Substitutions in a minibinder against BMA-GLRX-10

The starting design was a helical minibinder of 92 residues: QEIEEYLTDDELIVFKIVKEVAKEEGGQEKLIKSFEDDDEALDLFIPVLRRVLRKIRRNGIRFRNRALLRFMIRLYRALLAYREEKRRRKRQ

Its target was BMA-GLRX-10, from filarial nematodes (Filarioidea): MGFLVSKHVPQDMSEVQQFIDELIALKKIVVISKSWCIYCKRTRKALASYPLEGDAMEWIDINKRSDGKEILDYMEQITGSRRVPRIFIGGEFFGGCAEICAAKRDGILERKLTAIGAI

A model of the two together, with the target as the first chain:
Amino acid sequence: MGFLVSKHVPQDMSEVQQFIDELIALKKIVVISKSWCIYCKRTRKALASYPLEGDAMEWIDINKRSDGKEILDYMEQITGSRRVPRIFIGGEFFGGCAEICAAKRDGILERKLTAIGAI
Amino acid sequence: QEIEEYLTDDELIVFKIVKEVAKEEGGQEKLIKSFEDDDEALDLFIPVLRRVLRKIRRNGIRFRNRALLRFMIRLYRALLAYREEKRRRKRQ
Repeated sequence: MGFLVSKHVPQDMSEVQQFIDELIALKKIVVISKSWCIYCKRTRKALASYPLEGDAMEWIDINKRSDGKEILDYMEQITGSRRVPRIFIGGEFFGGCAEICAAKRDGILERKLTAIGAI
Repeated sequence: QEIEEYLTDDELIVFKIVKEVAKEEGGQEKLIKSFEDDDEALDLFIPVLRRVLRKIRRNGIRFRNRALLRFMIRLYRALLAYREEKRRRKRQ
């Protein structure tokens, strides 16, 4: 019965890229996060203040995944940073915590979420 | 009166995180590891935790969970030591 434990080997980068790209295309909001990050918790609170449609958002805690390093590598590649959170809205990179919080204050976040049907 | 009533949003977030960390096996080490790629997050977490500790002391709040308080103090000290070690490595 060989290597059932080998399922914990980090996933190939092309698989991670495909997974993330498909998720960003499918979900209205995708957040790449770490469980115990203050910026990520601020972001969750800001997004939770809106009446989000039932399956509009996908939240990924990379520290709970075996492929978390590969996901961060991909985030650095497509967003320019390994910092979390990395937030995608309507299939496009929106920003991190600072950008979400500023957009909430300015009313921009509500307009964008409304425009894509997330609320 | 519960300590949560004295906390700002960030302080409440950190307080809740520390409660989760205290319950998890190896939680302190996992939290410290989570800062490996994010000095900015570490530099935010430390002073926020310090303010929570100060509010427990300053407001005379009878903090019933003494084990959690001792853990928070140990964690704060461990985070300070970790930050200093990271800074020393960068200078090399």

The binder's I17, E20, V21, E24 and L31 gathered around target W36, while its I13, V14, A41, L44 and F45 covered the target's I38/Y39 patch. Binder D9, D10, D37 and E40 formed salt bridges with target K45, R42, R82 and R83, respectively.

Each variant was built on and compared with the best design so far, the incumbent. Residues are the binder's unless marked as the target's. All structures, gains, losses and ties were computed, not measured.

1. The binder received D9N/I17W, and the predicted outcome was a steep decline in binding. In helix 1, D9 had paired with target K45, and I17 had rested against target W36 and K41. The variant could not be placed reliably, and this pair alone could not show which substitution was responsible.

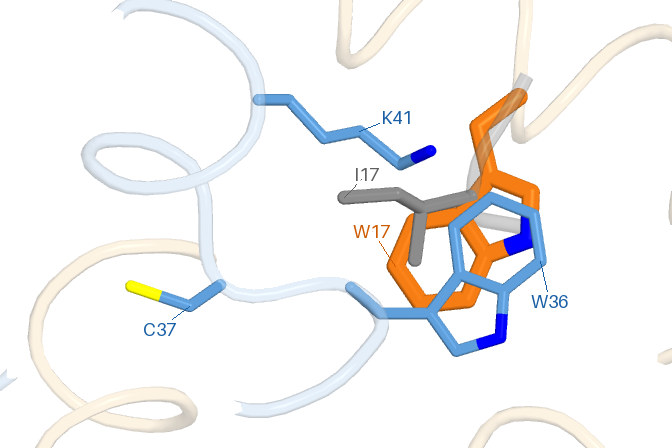
I17W beside target W36, C37 and K41, with the old side chain gray, the new one orange and target residues blue. These views use one predicted model apiece and draw its polar contacts as dashes; the text counts only contacts that most of the models share.

2. S34E/E40Y was modeled next, and it appeared to impair binding. In helix 2, E34 traded serine's backbone hydrogen bond to target K34 for hydrogen bonds to target N63 and the target W36 backbone. In helix 3, Y40 still touched target Y39 and R83 but lost glutamate's hydrogen bond and salt bridge to them. D37's bridge to target R82 also went, so lost charge pairing may have outweighed the gains.

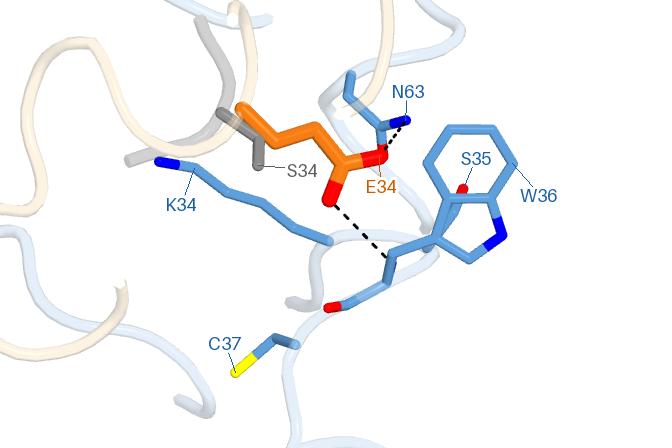
S34E with target K34, S35, W36, C37 and N63.

3. Modeling suggested that I17F greatly loosened binding relative to the incumbent. No dependable complex emerged. A rigid aromatic ring may not have fit where isoleucine lay against target W36 and K41.

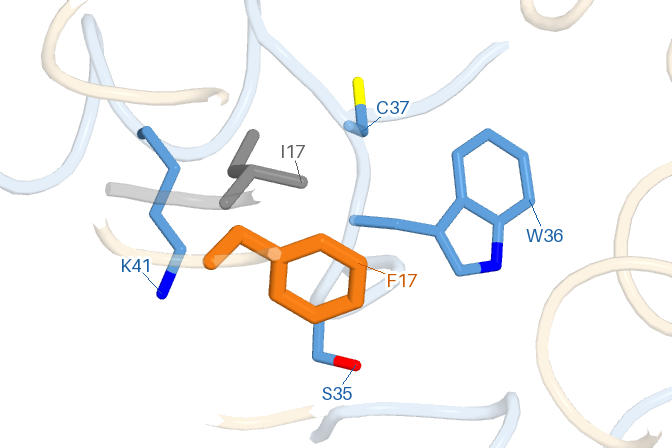
I17F with target S35, W36, C37 and K41.

4. Following D9W, the target was expected to be bound far more weakly. A bulky indole replaced the carboxylate that had paired with target K45. With no trustworthy pose, lost charge and added bulk were both possible causes.

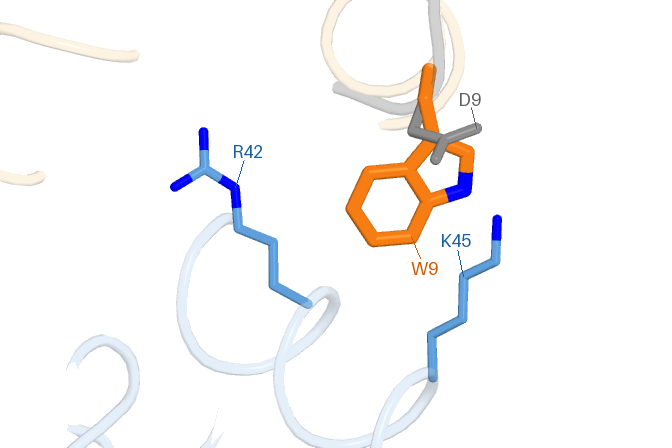
D9W with target R42 and K45.

5. With E20V/E40R, the computed result was a large drop in binding, and the binder's position became uncertain. Valine lacked the group with which E20 had hydrogen-bonded to target W36, and arginine put a positive charge where E40 had paired with target R83. Either could have hurt.

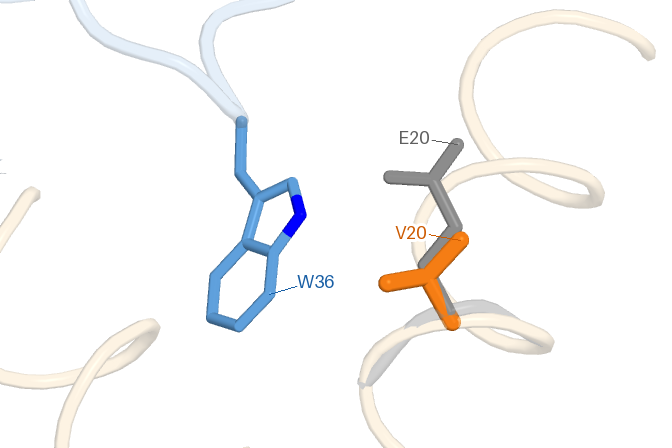
E20V near target W36, with the variant laid onto the earlier design's pose.

6. The next model carried L31Y, which appeared to weaken binding. Like leucine, this helix 2 tyrosine leaned on target W36, and it added a hydrogen bond to that residue's backbone. E20 gained a salt bridge to target K41, but S34 lost its bond to target K34, and D37 its bridge to target R82. Accommodating the ring may have shifted the binder.

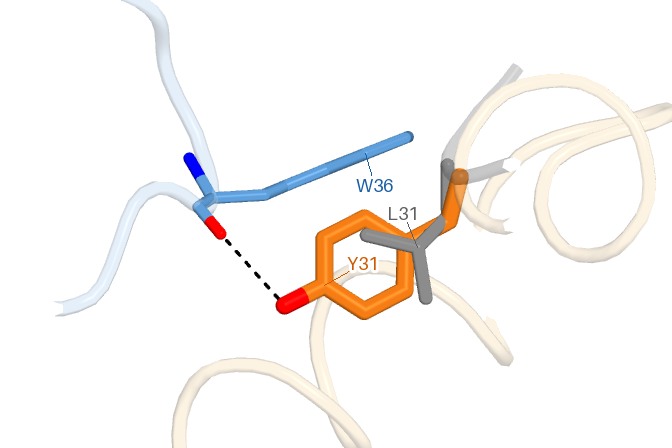
L31Y with target W36.

7. The modeled complex suggested that D9N alone left binding about the same, and the incumbent stayed. The salt bridge to target K45 dwindled to a glancing contact, so that charge pair seemed dispensable. This pointed to tryptophan's bulk or hydrophobicity as the trouble in variant 4.

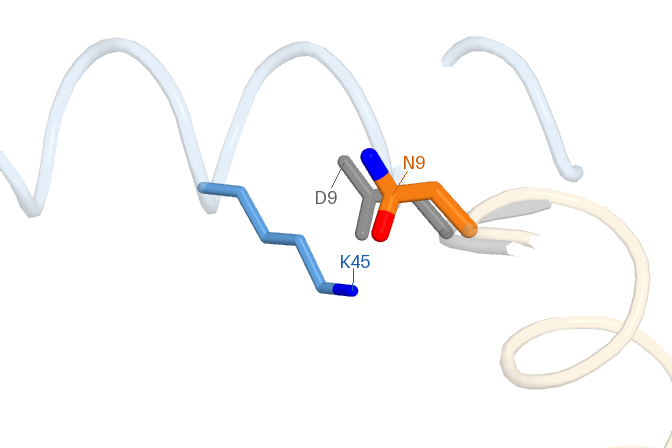
D9N with target K45.

8. After L44F, predicted binding was far worse than the incumbent's. The helix 3 leucine had nestled against target I38 and Y39, whereas phenylalanine gave no convincing arrangement. That patch probably had little room for a wider side chain.

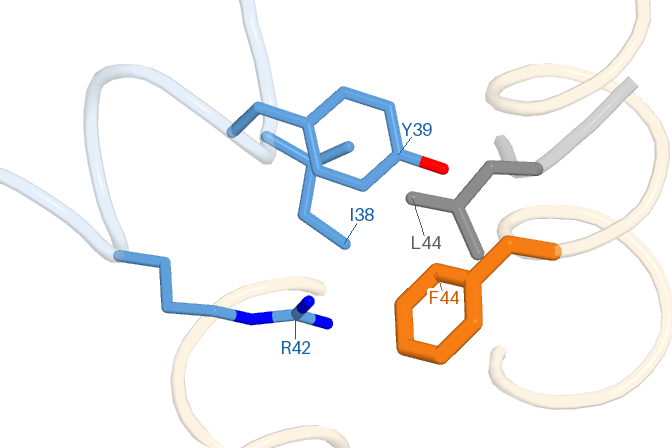
L44F with target I38, Y39 and R42.

9. I17W was made on its own, and the outcome was a sharp fall in predicted binding, with no settled pose. It was thus enough to account for variant 1. Together with I17F, it suggested that the space beside target W36 and K41 suited a smaller, aliphatic residue.

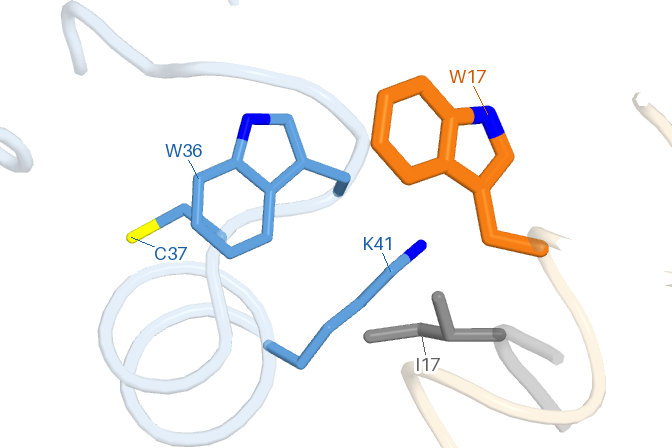
I17W with target W36, C37 and K41.

10. When L31W was modeled, it appeared to impair binding severely. Leucine had contacted target W36, but the new complex was too uncertain to read. The order of leucine, then tyrosine, then tryptophan was consistent with a size limit.

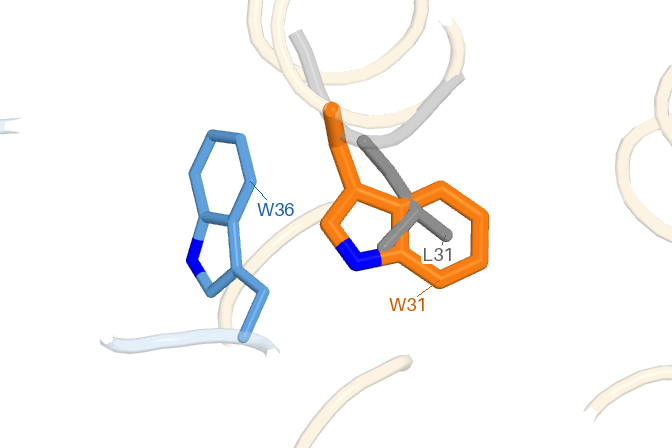
L31W with target W36.

11. The model indicated that S34D tightened binding, and this variant became the incumbent. Aspartate kept the backbone hydrogen bond to target K34, packed against target K34 and N63, and hydrogen-bonded to the latter. D37 also picked up contact with target L72. The short carboxylate apparently reached a new partner without giving up the old one, unlike the longer glutamate in variant 2, though E40Y clouded that comparison.

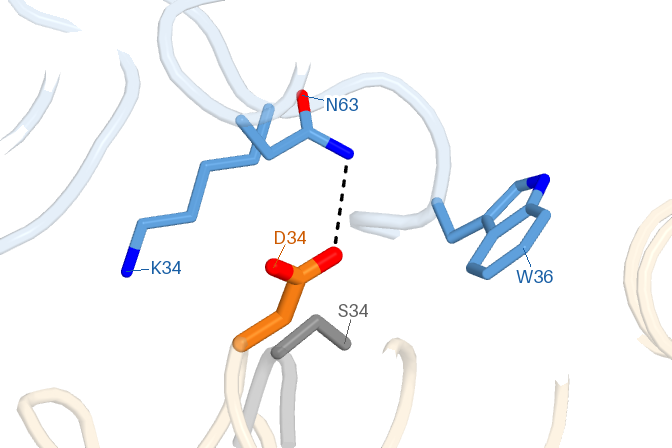
S34D with target K34, W36 and N63.

12. Following V21L on the S34D background, the target was predicted to be bound much less well. Leucine still met target W36 from helix 1, but E20 lost its hydrogen bond to that tryptophan while D34 gained one. The longer side chain may have nudged the indole, although these modest changes did not explain so large a loss.

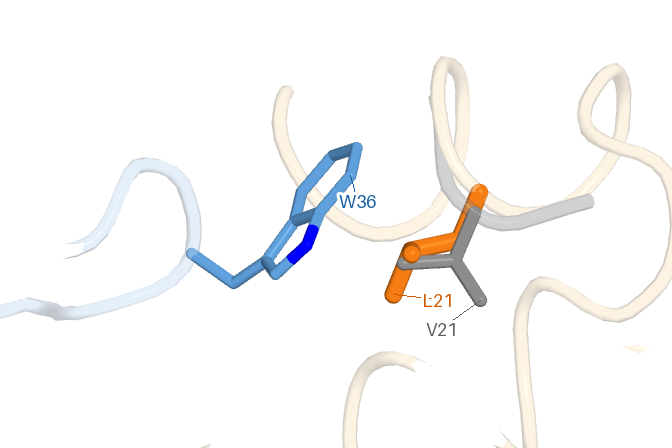
V21L with target W36.

13. F35H/I73K was added to the S34D design, and the computed outcome was an improvement, so both substitutions were carried forward. Neither original residue had consistently touched the target. H35 in helix 2 only grazed target W36, and K73 in helix 4 made no lasting contact. E20 gained packing against target W36, while D37 left target L72. The contacts did not clearly explain the gain, and neither substitution could be credited alone.

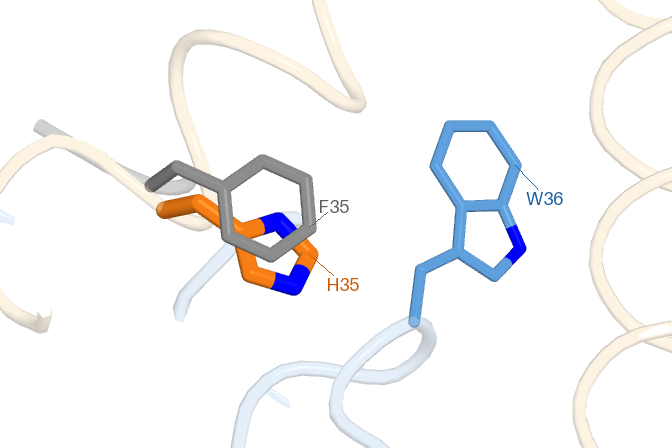
F35H with target W36.

14. Modeled on this new incumbent, E24Q/A41F appeared to damage binding badly, leaving no reliable pose. Loop residue E24 had lain against target W36, and A41 in helix 3 against target Y39. Crowding by phenylalanine seemed plausible, but the loss of E24's charge was never tested separately.

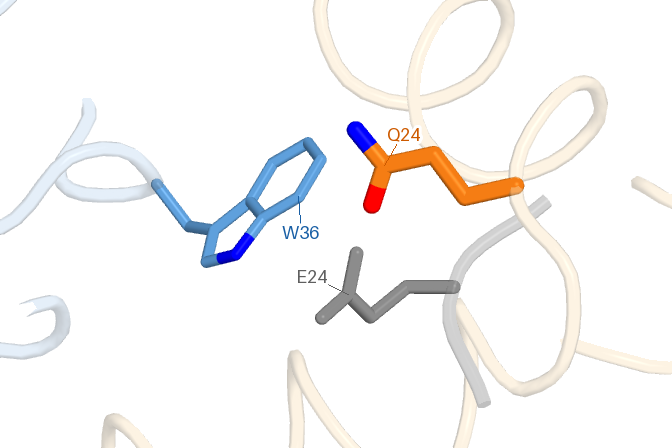
E24Q with target W36.

15. The modeled complex suggested that D9N/D37L loosened binding greatly. N9 held target K45 by a hydrogen bond in place of the salt bridge, while L37, in a loop, lost aspartate's packing and charge pairing with target R82. D34 lost its hydrogen bonds to target K34 and N63, and H35 formed backbone bonds with target K34 and W36. Since D9N had been neutral earlier, albeit on another background, D37L was the likelier cause.

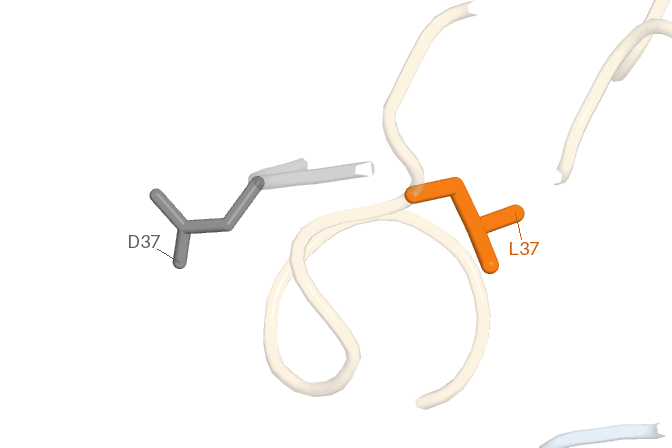
D37L, with the old binder laid onto the new pose and no target residue close enough to draw.

16. After E24K/E40K, binding was expected to be far weaker than the incumbent's, and no credible complex formed. E24 had touched target W36, and E40 had bridged to target R83. Reversing both charges near a basic surface probably caused repulsion, though their shares were unresolved.

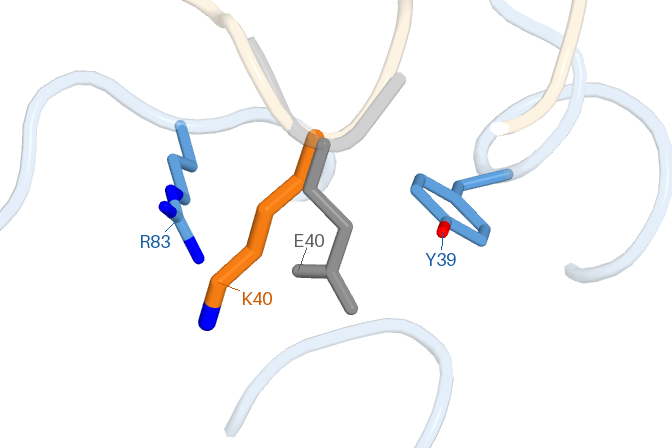
E40K near target Y39 and R83, with the variant laid onto the earlier design's pose.

The best design was S34D/F35H/I73K, with a confidently modeled interface and far better predicted binding than the start: QEIEEYLTDDELIVFKIVKEVAKEEGGQEKLIKDHEDDDEALDLFIPVLRRVLRKIRRNGIRFRNRALLRFMKRLYRALLAYREEKRRRKRQ

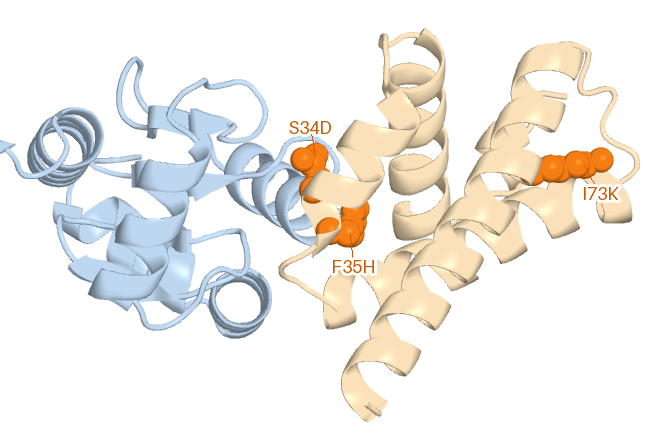
The whole final complex, with the target pale blue, the binder pale orange and side chains that differ from the start as orange spheres.

Overall, the predictions favored compact aliphatic side chains around target W36, namely I17, V21 and L31, with E20 supplying a hydrogen bond. They likewise favored leucine over phenylalanine at 44, on the target's I38/Y39 patch, where I13, V14 and F45 also packed but were never varied.

Around that core, they favored aspartate at 34 for target K34 and N63, and acids facing the target's arginines. In the final model, D37 paired with target R82, D38 and E40 with target R83, and D10 with target R42, although none of these was changed alone. Position 9 tolerated a small neutral amide. The changes to avoid were larger side chains at 9, 17, 21, 31 and 44 and, on the less direct evidence of paired substitutions, removal or reversal of the charges at 37 and 40.